# A nanobody against a Caulobacter DUF3363 protein

The target is a DUF3363 domain-containing protein from an unclassified Caulobacter.

Target sequence, possibly a single domain: MARGLASVRDGRLVPAPGLLATLQAEDLERAAAKLARQACRPVRAAAPGEAVDGVYQRRLDLASGRFAVLDDGLGFQLAPWRPALEGHLGRKVSGVLEPGGMRWSLGRSLGPGL

Starting nanobody, numbered sequentially like the target: EVQLQASGGGLVQAGGSLRLSCAASGRTDDLISMAWFRQAPGKEREFVTAISWVLGTTSYTDSVKGRFTISRDNAKNTVYLEMNSLKPEDTAVYYCATRGGSGRFPYTEPEEYDYWGQGTQVTVSS

Folding the sequences together gives this model.
Amino acid sequence: MARGLASVRDGRLVPAPGLLATLQAEDLERAAAKLARQACRPVRAAAPGEAVDGVYQRRLDLASGRFAVLDDGLGFQLAPWRPALEGHLGRKVSGVLEPGGMRWSLGRSLGPGL
Amino acid sequence: EVQLQASGGGLVQAGGSLRLSCAASGRTDDLISMAWFRQAPGKEREFVTAISWVLGTTSYTDSVKGRFTISRDNAKNTVYLEMNSLKPEDTAVYYCATRGGSGRFPYTEPEEYDYWGQGTQVTVSS
Repeated sequence: MARGLASVRDGRLVPAPGLLATLQAEDLERAAAKLARQACRPVRAAAPGEAVDGVYQRRLDLASGRFAVLDDGLGFQLAPWRPALEGHLGRKVSGVLEPGGMRWSLGRSLGPGL
Repeated sequence: EVQLQASGGGLVQAGGSLRLSCAASGRTDDLISMAWFRQAPGKEREFVTAISWVLGTTSYTDSVKGRFTISRDNAKNTVYLEMNSLKPEDTAVYYCATRGGSGRFPYTEPEEYDYWGQGTQVTVSS
């Protein structure tokens, strides 16, 4: 049997290691697919270690967490949202998905509206 | 304010090659993508290809895949379109276009782009 979401131990189902992360990844993939259909653009989630770059369009609130939607010119990227993005809506942002979470490299968010 | 200057068009025989350039000047810090569109006589302007200014990813309309290559030189604020194996149906005025800011339309639609070059004529004879 291919490793699934659960195994049998002592006659009982036991959740496979990483079940929560698997469900969170599936939730994100469904959201990305829906957004791709609505926007007629490719959408992908940032992979571990991947650099992201683009215009911060909006935040998505999913059961699995909050995500930033970045416009890279030809498509959208989804990356974990952080409070550091407050005030950067509509601006170019960049970051890297590190093992401890998203590291955003942001310029100053100073403008007439701040 | 961004100004685009397209160049490199001309007359070429079928099977030949041309290289188009599109140089951007002005406020280029915010550019997100650049694209080429073309318009043949009596037809609507159609999408040819686009490149992400930030990532370098590309997209091509089906009729040019494998024959055309878009590339960028961020240091010169310029994109290039290498056109190989040209066909008479590639005859058109080629326009480059760009945007910054948030996208509001599909990237294959002219309305997505805020700034346009004057165009350069490509004529492919049989």

All structures and binding effects described here are inferred by computation, and none has been measured.

## The binder's loops near target D72 and R41

Trial 1 makes the replacement L55F in CDR2 and is predicted to bind worse than the starting design, which serves as the reference. Binder L55 rests against target D72, whereas the variant cannot be placed on the target reliably. A rigid aromatic ring may be hard to accommodate beside this acidic loop residue.

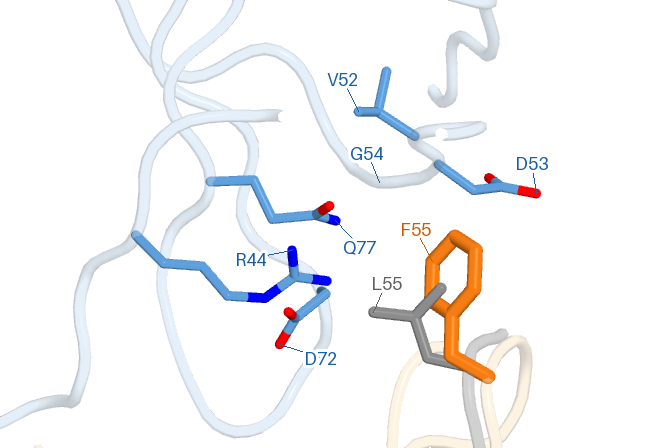
L55F near target D53, D72 and Q77, overlaid on the reference pose, with the old side chain gray, the new one orange and target residues blue. Here and below, any dashes link polar atoms that lie close in one sampled model; the description keeps to bonds found in a majority of the models.

In trial 2, I32W/E112W comes out behind in the prediction. In the reference, I32 of CDR1 lies against target V55 and K92, and E112 of CDR3 forms a salt bridge with target R41. The variant's position is uncertain. Added bulk or the lost charge pair could be responsible.

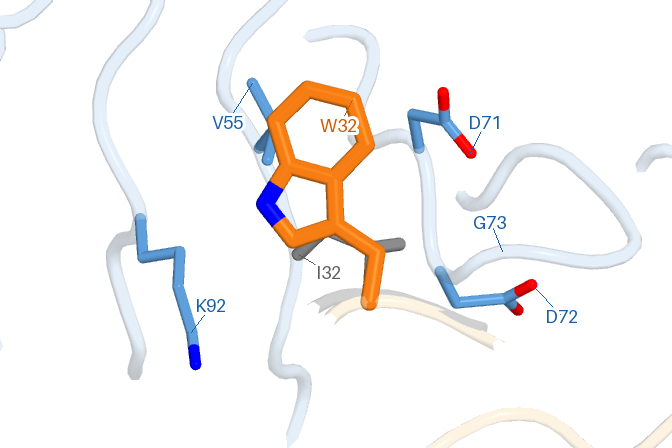
I32W overlaid on the reference pose, near target V55, G73 and K92.

Trial 3, R99D/G101N/F105Y in CDR3, is predicted to be strongly deleterious. Binder R99 pairs with target D71 despite the like charge of target R41 nearby. Binder G101 only grazes that aspartate, and the backbone of binder F105 hydrogen-bonds to target R41. No dependable complex emerges for the variant. Reversing the charge opposite target D71 is a plausible cause, though it is not tested alone.

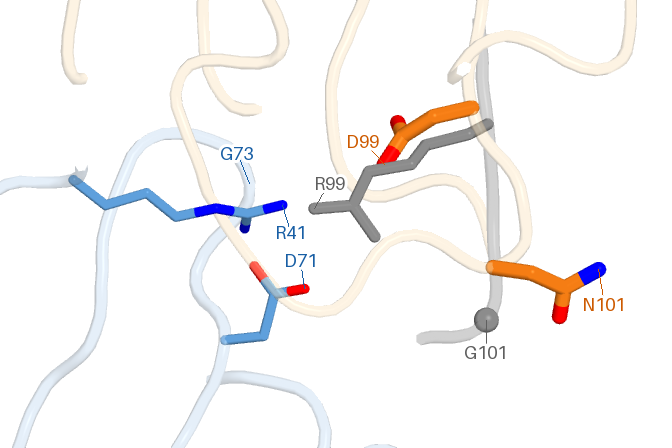
R99D and G101N overlaid on the reference pose, with target R41, D71 and G73.

## CDR1 and CDR2 along the target's D53 strand and D72 loop

The replacement in trial 4, V54I, is predicted to be helpful. The binder's valine touches target D53, and isoleucine extends that contact to target G54 and D72. One extra carbon appears to fill space between strand and loop. Binder S52 also meets target G73 and binder S102 hydrogen-bonds to target Q57, while binder G103 loses its backbone bond to target D71. This design becomes the reference.

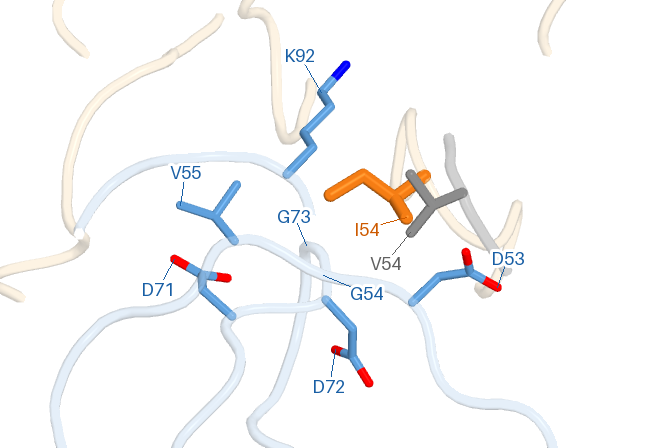
V54I among target D53, G54, V55 and D72.

For trial 5, S33L/A50M, the prediction is much worse binding. Binder S33 sits against target G73, and binder A50 lies at the fringe of target L74. The variant has no trustworthy placement. Glycine lets a partner approach the backbone closely, so larger side chains may hold the binder away from this loop.

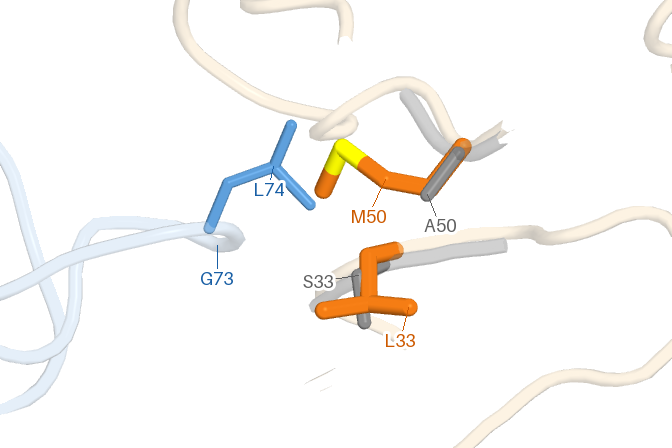
S33L and A50M overlaid on the reference pose, beside target G73 and L74.

Trial 6 tries I32V, which is predicted to be neutral. Either binder side chain contacts target V55 and G73, suggesting that a smaller branched hydrophobic residue suffices. Binder G103 regains its bond to target D71 as binder S52 loses touch with target G73. The reference keeps isoleucine.

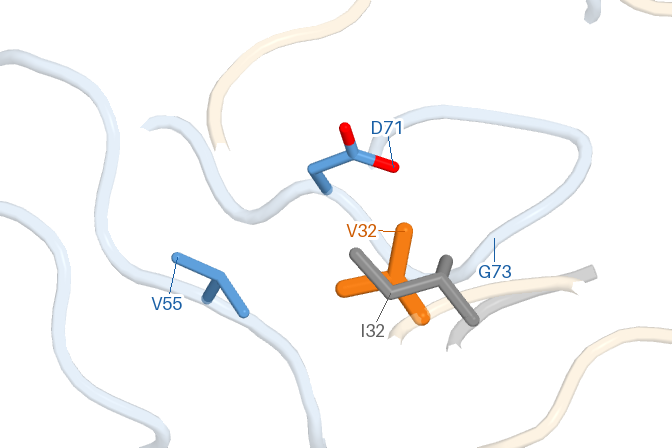
I32V beside target V55, D71 and G73.

With W53L/S102R, trial 7 comes out ahead in the prediction. Binder position 53, in CDR2, has no lasting target contact before or after. In CDR3, R102 leans against target Q57 where the serine made a hydrogen bond, and binder S52 parts from target G73. These contacts do not explain the gain. Both replacements enter the reference.

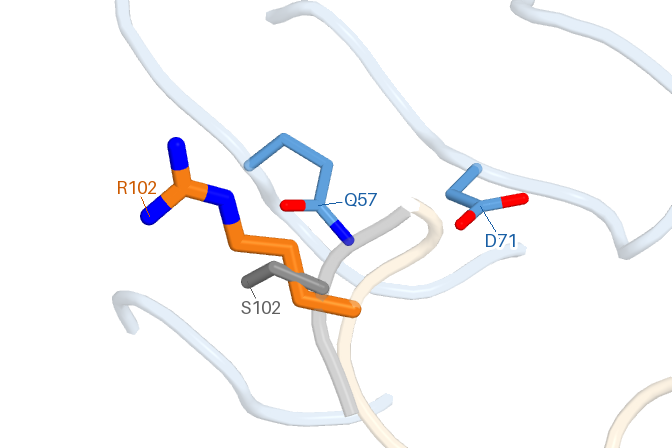
S102R with target Q57 and D71.

L55N, in trial 8, is predicted to be harmless but no improvement. The binder's asparagine keeps the contact with target D72 and adds a hydrogen bond to it. Elsewhere, binder I32 reaches target D72 and binder R102 bonds to the backbone of target Q57, but binder R99 loses a bond to the backbone of target G73. The new polar contacts may only repay the cost of displacing water. Leucine stays.

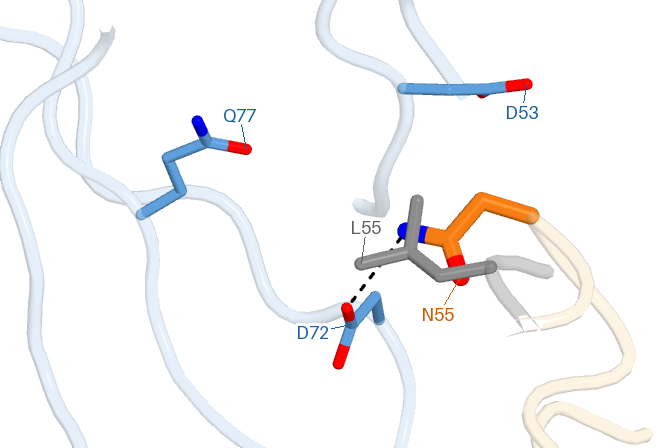
L55N near target D53, D72 and Q77.

## Around target L74 and its neighbors

Trial 9 combines I51V/S59L/Y107N and is predicted to be beneficial. Binder positions 51 and 59, in CDR2, remain marginal neighbors of target L74. In CDR3, N107 preserves the tyrosine's contact with that leucine and adds a hydrogen bond to its backbone. Binder G103 also gains a backbone bond to target Q57. A short amide suits an exposed loop backbone, but its contribution is not isolated. All three replacements are carried forward.

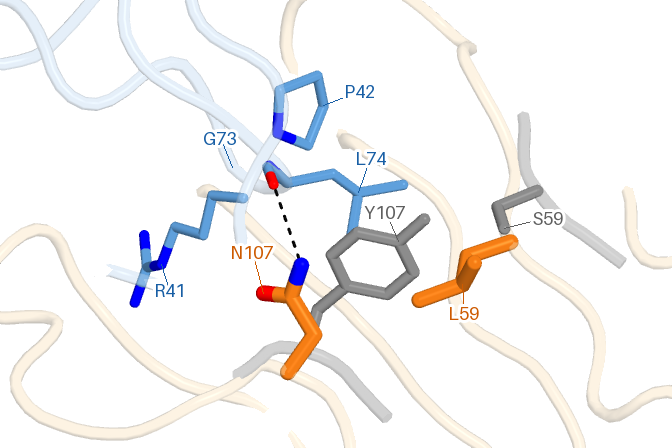
Y107N and S59L with target R41, P42, G73 and L74.

In trial 10, I54D/L55Q/G101L is predicted to be very harmful. In the reference, binder I54 and L55 together cover target D53, G54 and D72, while binder G101 skims target V55, Q57 and D71. The variant's arrangement is unresolved. An aspartate between target D53 and D72 would probably be repelled, though the other replacements may contribute.

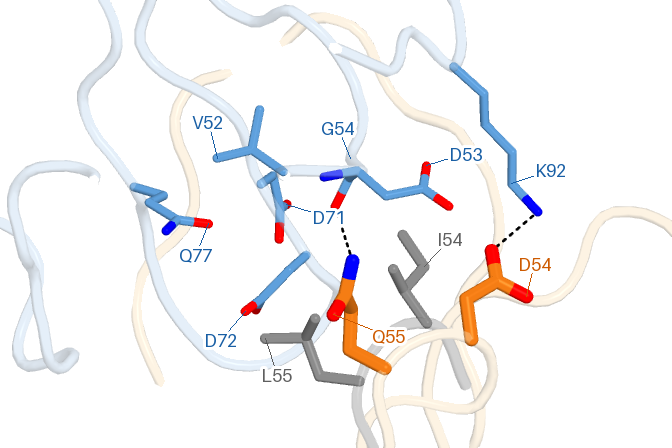
L55Q and I54D near target D53, G54 and D72.

Trial 11, R104L/N107F/E112Y in CDR3, falls far behind in the prediction. Binder R104 only brushes target R41, whereas L104 contacts target F76. Binder F107 still meets target L74 but lacks the amide that bonded to its backbone. Binder Y112 exchanges the salt bridge for close contact and hydrogen bonds with target R41 and D71, plus a bond to the backbone of target G73. Meanwhile, binder S33 loses its own bond to that backbone, and binder I54 leaves target G54. These losses may outweigh the new contacts.

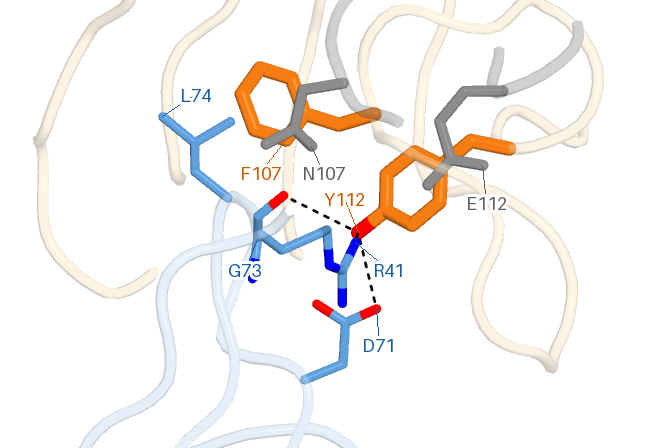
E112Y and N107F with target R41, D71, G73 and L74.

Trial 12 introduces L31E/V51W/I54Y and is predicted to bind much worse. Binder L31, in CDR1, is only just in reach of target K92, as binder V51 is of target L74, while binder I54 fits against target D53, G54 and D72. No credible pose is found for the variant. The large rings may crowd CDR2, outweighing any attraction between the new glutamate and target K92.

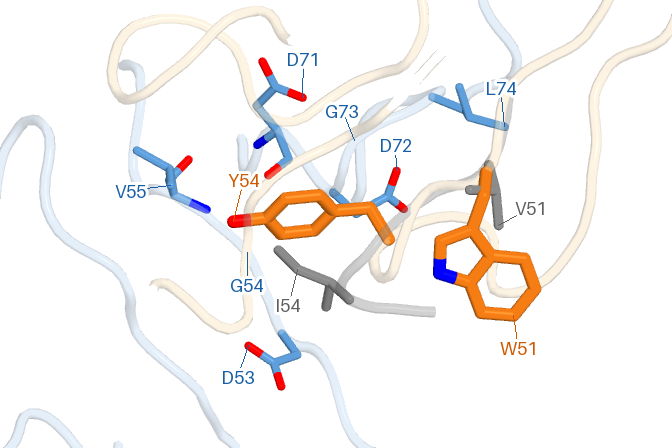
I54Y and V51W overlaid on the reference pose, near target D53, G54, D72 and L74.

The pair in trial 13, I32F/G103K, is predicted to be strongly deleterious. Binder I32 nestles against target V55, D71 and G73, and the backbone of binder G103 bonds to target Q57 and D71. The variant's placement is again unreliable. As in trial 2, an aromatic residue at binder position 32 may be too large, or CDR3 may need glycine's flexibility.

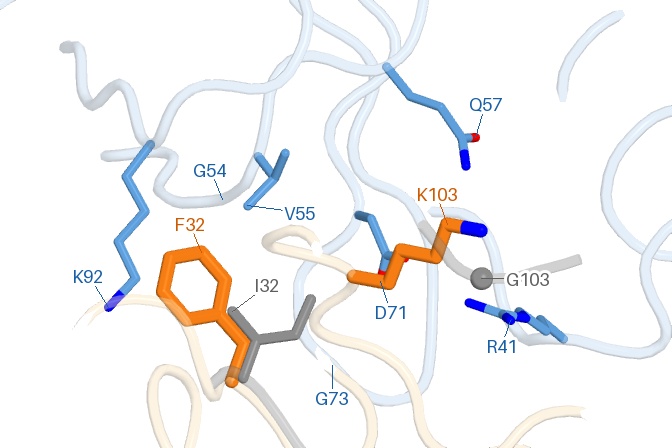
I32F and G103K overlaid on the reference pose, near target V55, Q57, D71 and G73.

## CDR3 near target R41 and the adjoining helix

Trial 14, I54S/E112Y, comes out far behind in the prediction. Binder S54 retains only a faint contact with target D72, and binder Y112 gives up the salt bridge without finding a steady partner. The pose shifts, so that binder F105 trades its backbone bond to target R41 for contact with target L35, A39 and F76. Binder R99 loses its bond to target G73. Shrinking the side chain at position 54 probably removes useful support from CDR2.

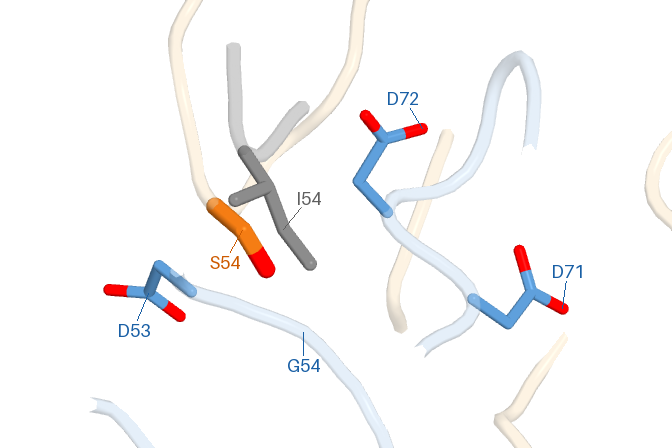
I54S near target D53, G54, D71 and D72.

In trial 15, E111S/E112Y is predicted to bind better. Binder position 111 makes no persistent target contact with either residue. In a shifted pose, binder Y112 forgoes the salt bridge and lies against target R41, D71, G73, L74 and F76, hydrogen-bonding to D71 and to the backbone of G73 and L74. Binder F105 reaches the target helix at L35 and A39, and binder L59 settles against target L74. Binder R99 moves away from the like charge of target R41, although its bond to target G73 is lost, as is the backbone bond from binder D29 to target K92.

Tyrosine's broad ring and hydroxyl seem suited to this partly polar site. Yet trials 11 and 14 contain the same tyrosine, so any benefit appears to depend on the surrounding residues, possibly including binder S111. The pair joins the reference.

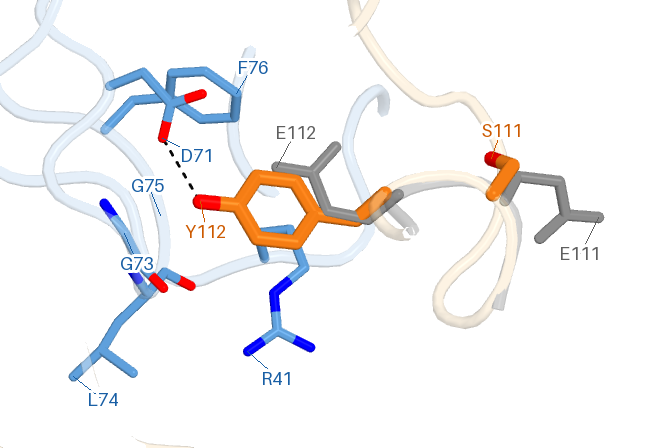
E112Y and E111S with target R41, D71, G73, L74 and F76, the previous binder overlaid on the new pose.

For trial 16, S33Q/L55F, the predicted effect is very harmful. Binder S33 both touches target G73 and hydrogen-bonds to its backbone, while binder L55 contacts target D72. The variant cannot be positioned with confidence. Phenylalanine is already unfavorable alone in trial 1, and glutamine may be too long for the serine's place.

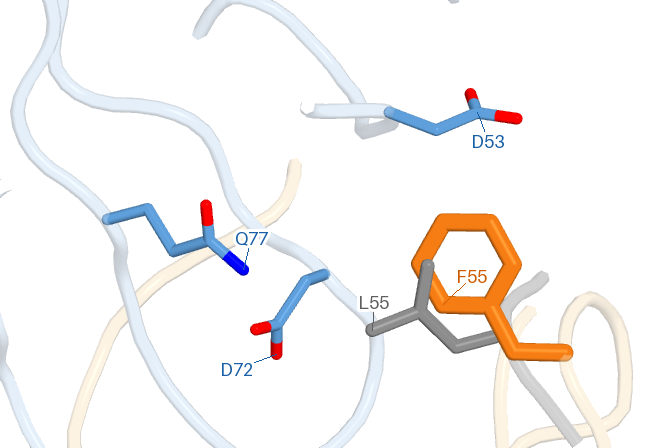
L55F overlaid on the reference pose, near target D53, D72 and Q77.

Trial 17 makes T57S/Y112L/Y113F and is predicted to bind far worse. Binder position 57, in CDR2, stays peripheral to target L74, and binder position 113 loses a slight contact with target R41. Binder L112 keeps none of the tyrosine's interactions, suggesting that a hydrophobic side chain is not enough there. Binder R99 returns to target G73, but binder S52 leaves it, and binder P106 leaves target A39.

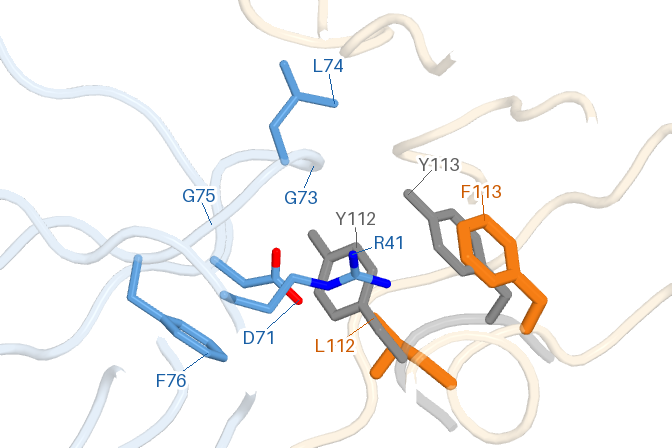
Y112L and Y113F with target R41, D71, G73, L74 and F76.

L59S/G101S/Y112E, in trial 18, comes out behind in the prediction. Binder E112 recovers the salt bridge to target R41, and binder S101 gains contact with target V55 and a backbone bond to target Q57. However, binder S59 largely gives up the leucine's hold on target P42 and L74. As the pose shifts, binder F105 leaves the target helix, binder G103 loses its bond to target Q57, and binder R99 again approaches target R41. The restored charge pair apparently cannot make up for these changes.

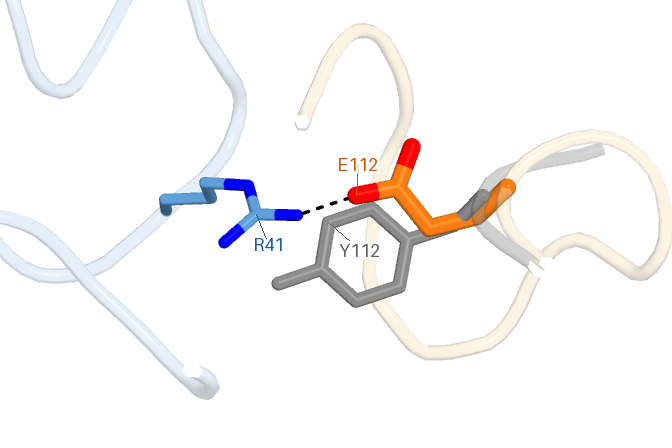
Y112E with target R41, the reference binder overlaid on the new pose.

Trial 19, F105L/N107Y, is predicted to be strongly deleterious. Binder F105 spans target L35, Q38, A39 and F76, whereas L105 offers only a backbone bond to target R41. Binder position 107 is marginal with either residue, its light contacts moving from target Q38 and C40 to R41 and L74. Binder D29 regains its bond to target K92, but binder P106 loses target A39 and binder Y112 no longer lies against target D71. The largely hydrophobic patch may need the wider phenyl ring.

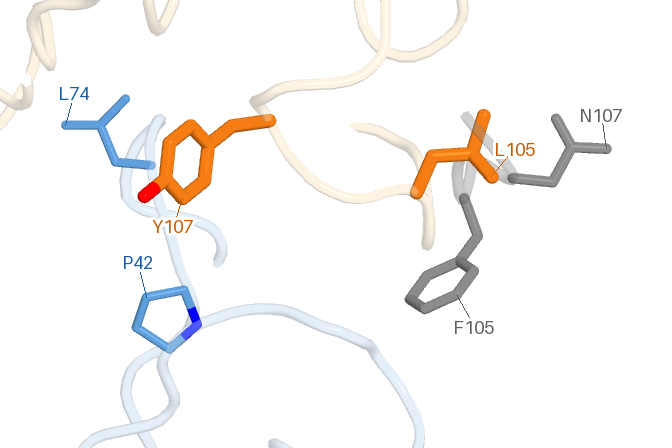
F105L and N107Y near target P42 and L74, the reference binder overlaid on the new pose.

## The whole interface

The best design is the one from trial 15, which carries I51V/W53L/V54I/S59L/S102R/Y107N/E111S/E112Y. It is predicted to bind far better than the starting design, and its interface is modelled with confidence.

Final nanobody: EVQLQASGGGLVQAGGSLRLSCAASGRTDDLISMAWFRQAPGKEREFVTAVSLILGTTLYTDSVKGRFTISRDNAKNTVYLEMNSLKPEDTAVYYCATRGGRGRFPNTEPSYYDYWGQGTQVTVSS

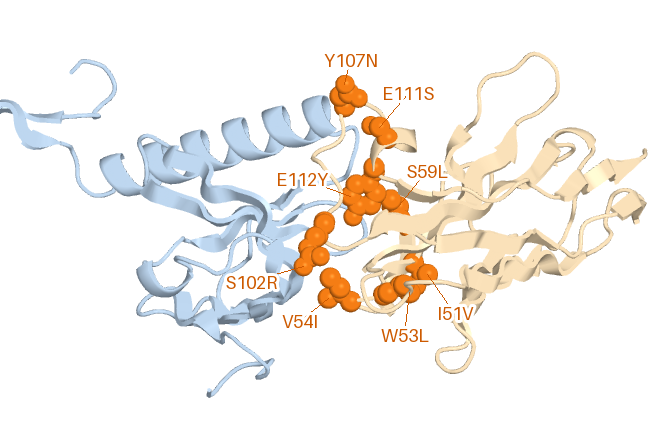
The final complex, with the target pale blue, the binder pale orange and side chains that differ from the start as orange spheres.

The predictions favor a close fit around the target's D71 to L74 segment. On the binder, that means a compact branched residue at 32, small serines at 33 and 52 to bond with the loop backbone, isoleucine at 54, and leucine or asparagine at 55. Binder L59 covers target P42 and L74.

In CDR3, they favor R99 opposite target D71, glycine at 103 beside target Q57, and F105 with P106 against the target's helix and F76. Tyrosine at 112, accompanied by S111, supplies both surface contact and hydrogen bonds, while binder E109 provides a salt bridge to target R41.

The predictions disfavor phenylalanine at binder position 55. With less certainty, because these replacements come in combinations, they also argue against aromatic residues at 32, longer side chains at 33, an acidic, small or aromatic residue at 54, charge reversal at 99, and leucine in place of the rings at 105 and 112.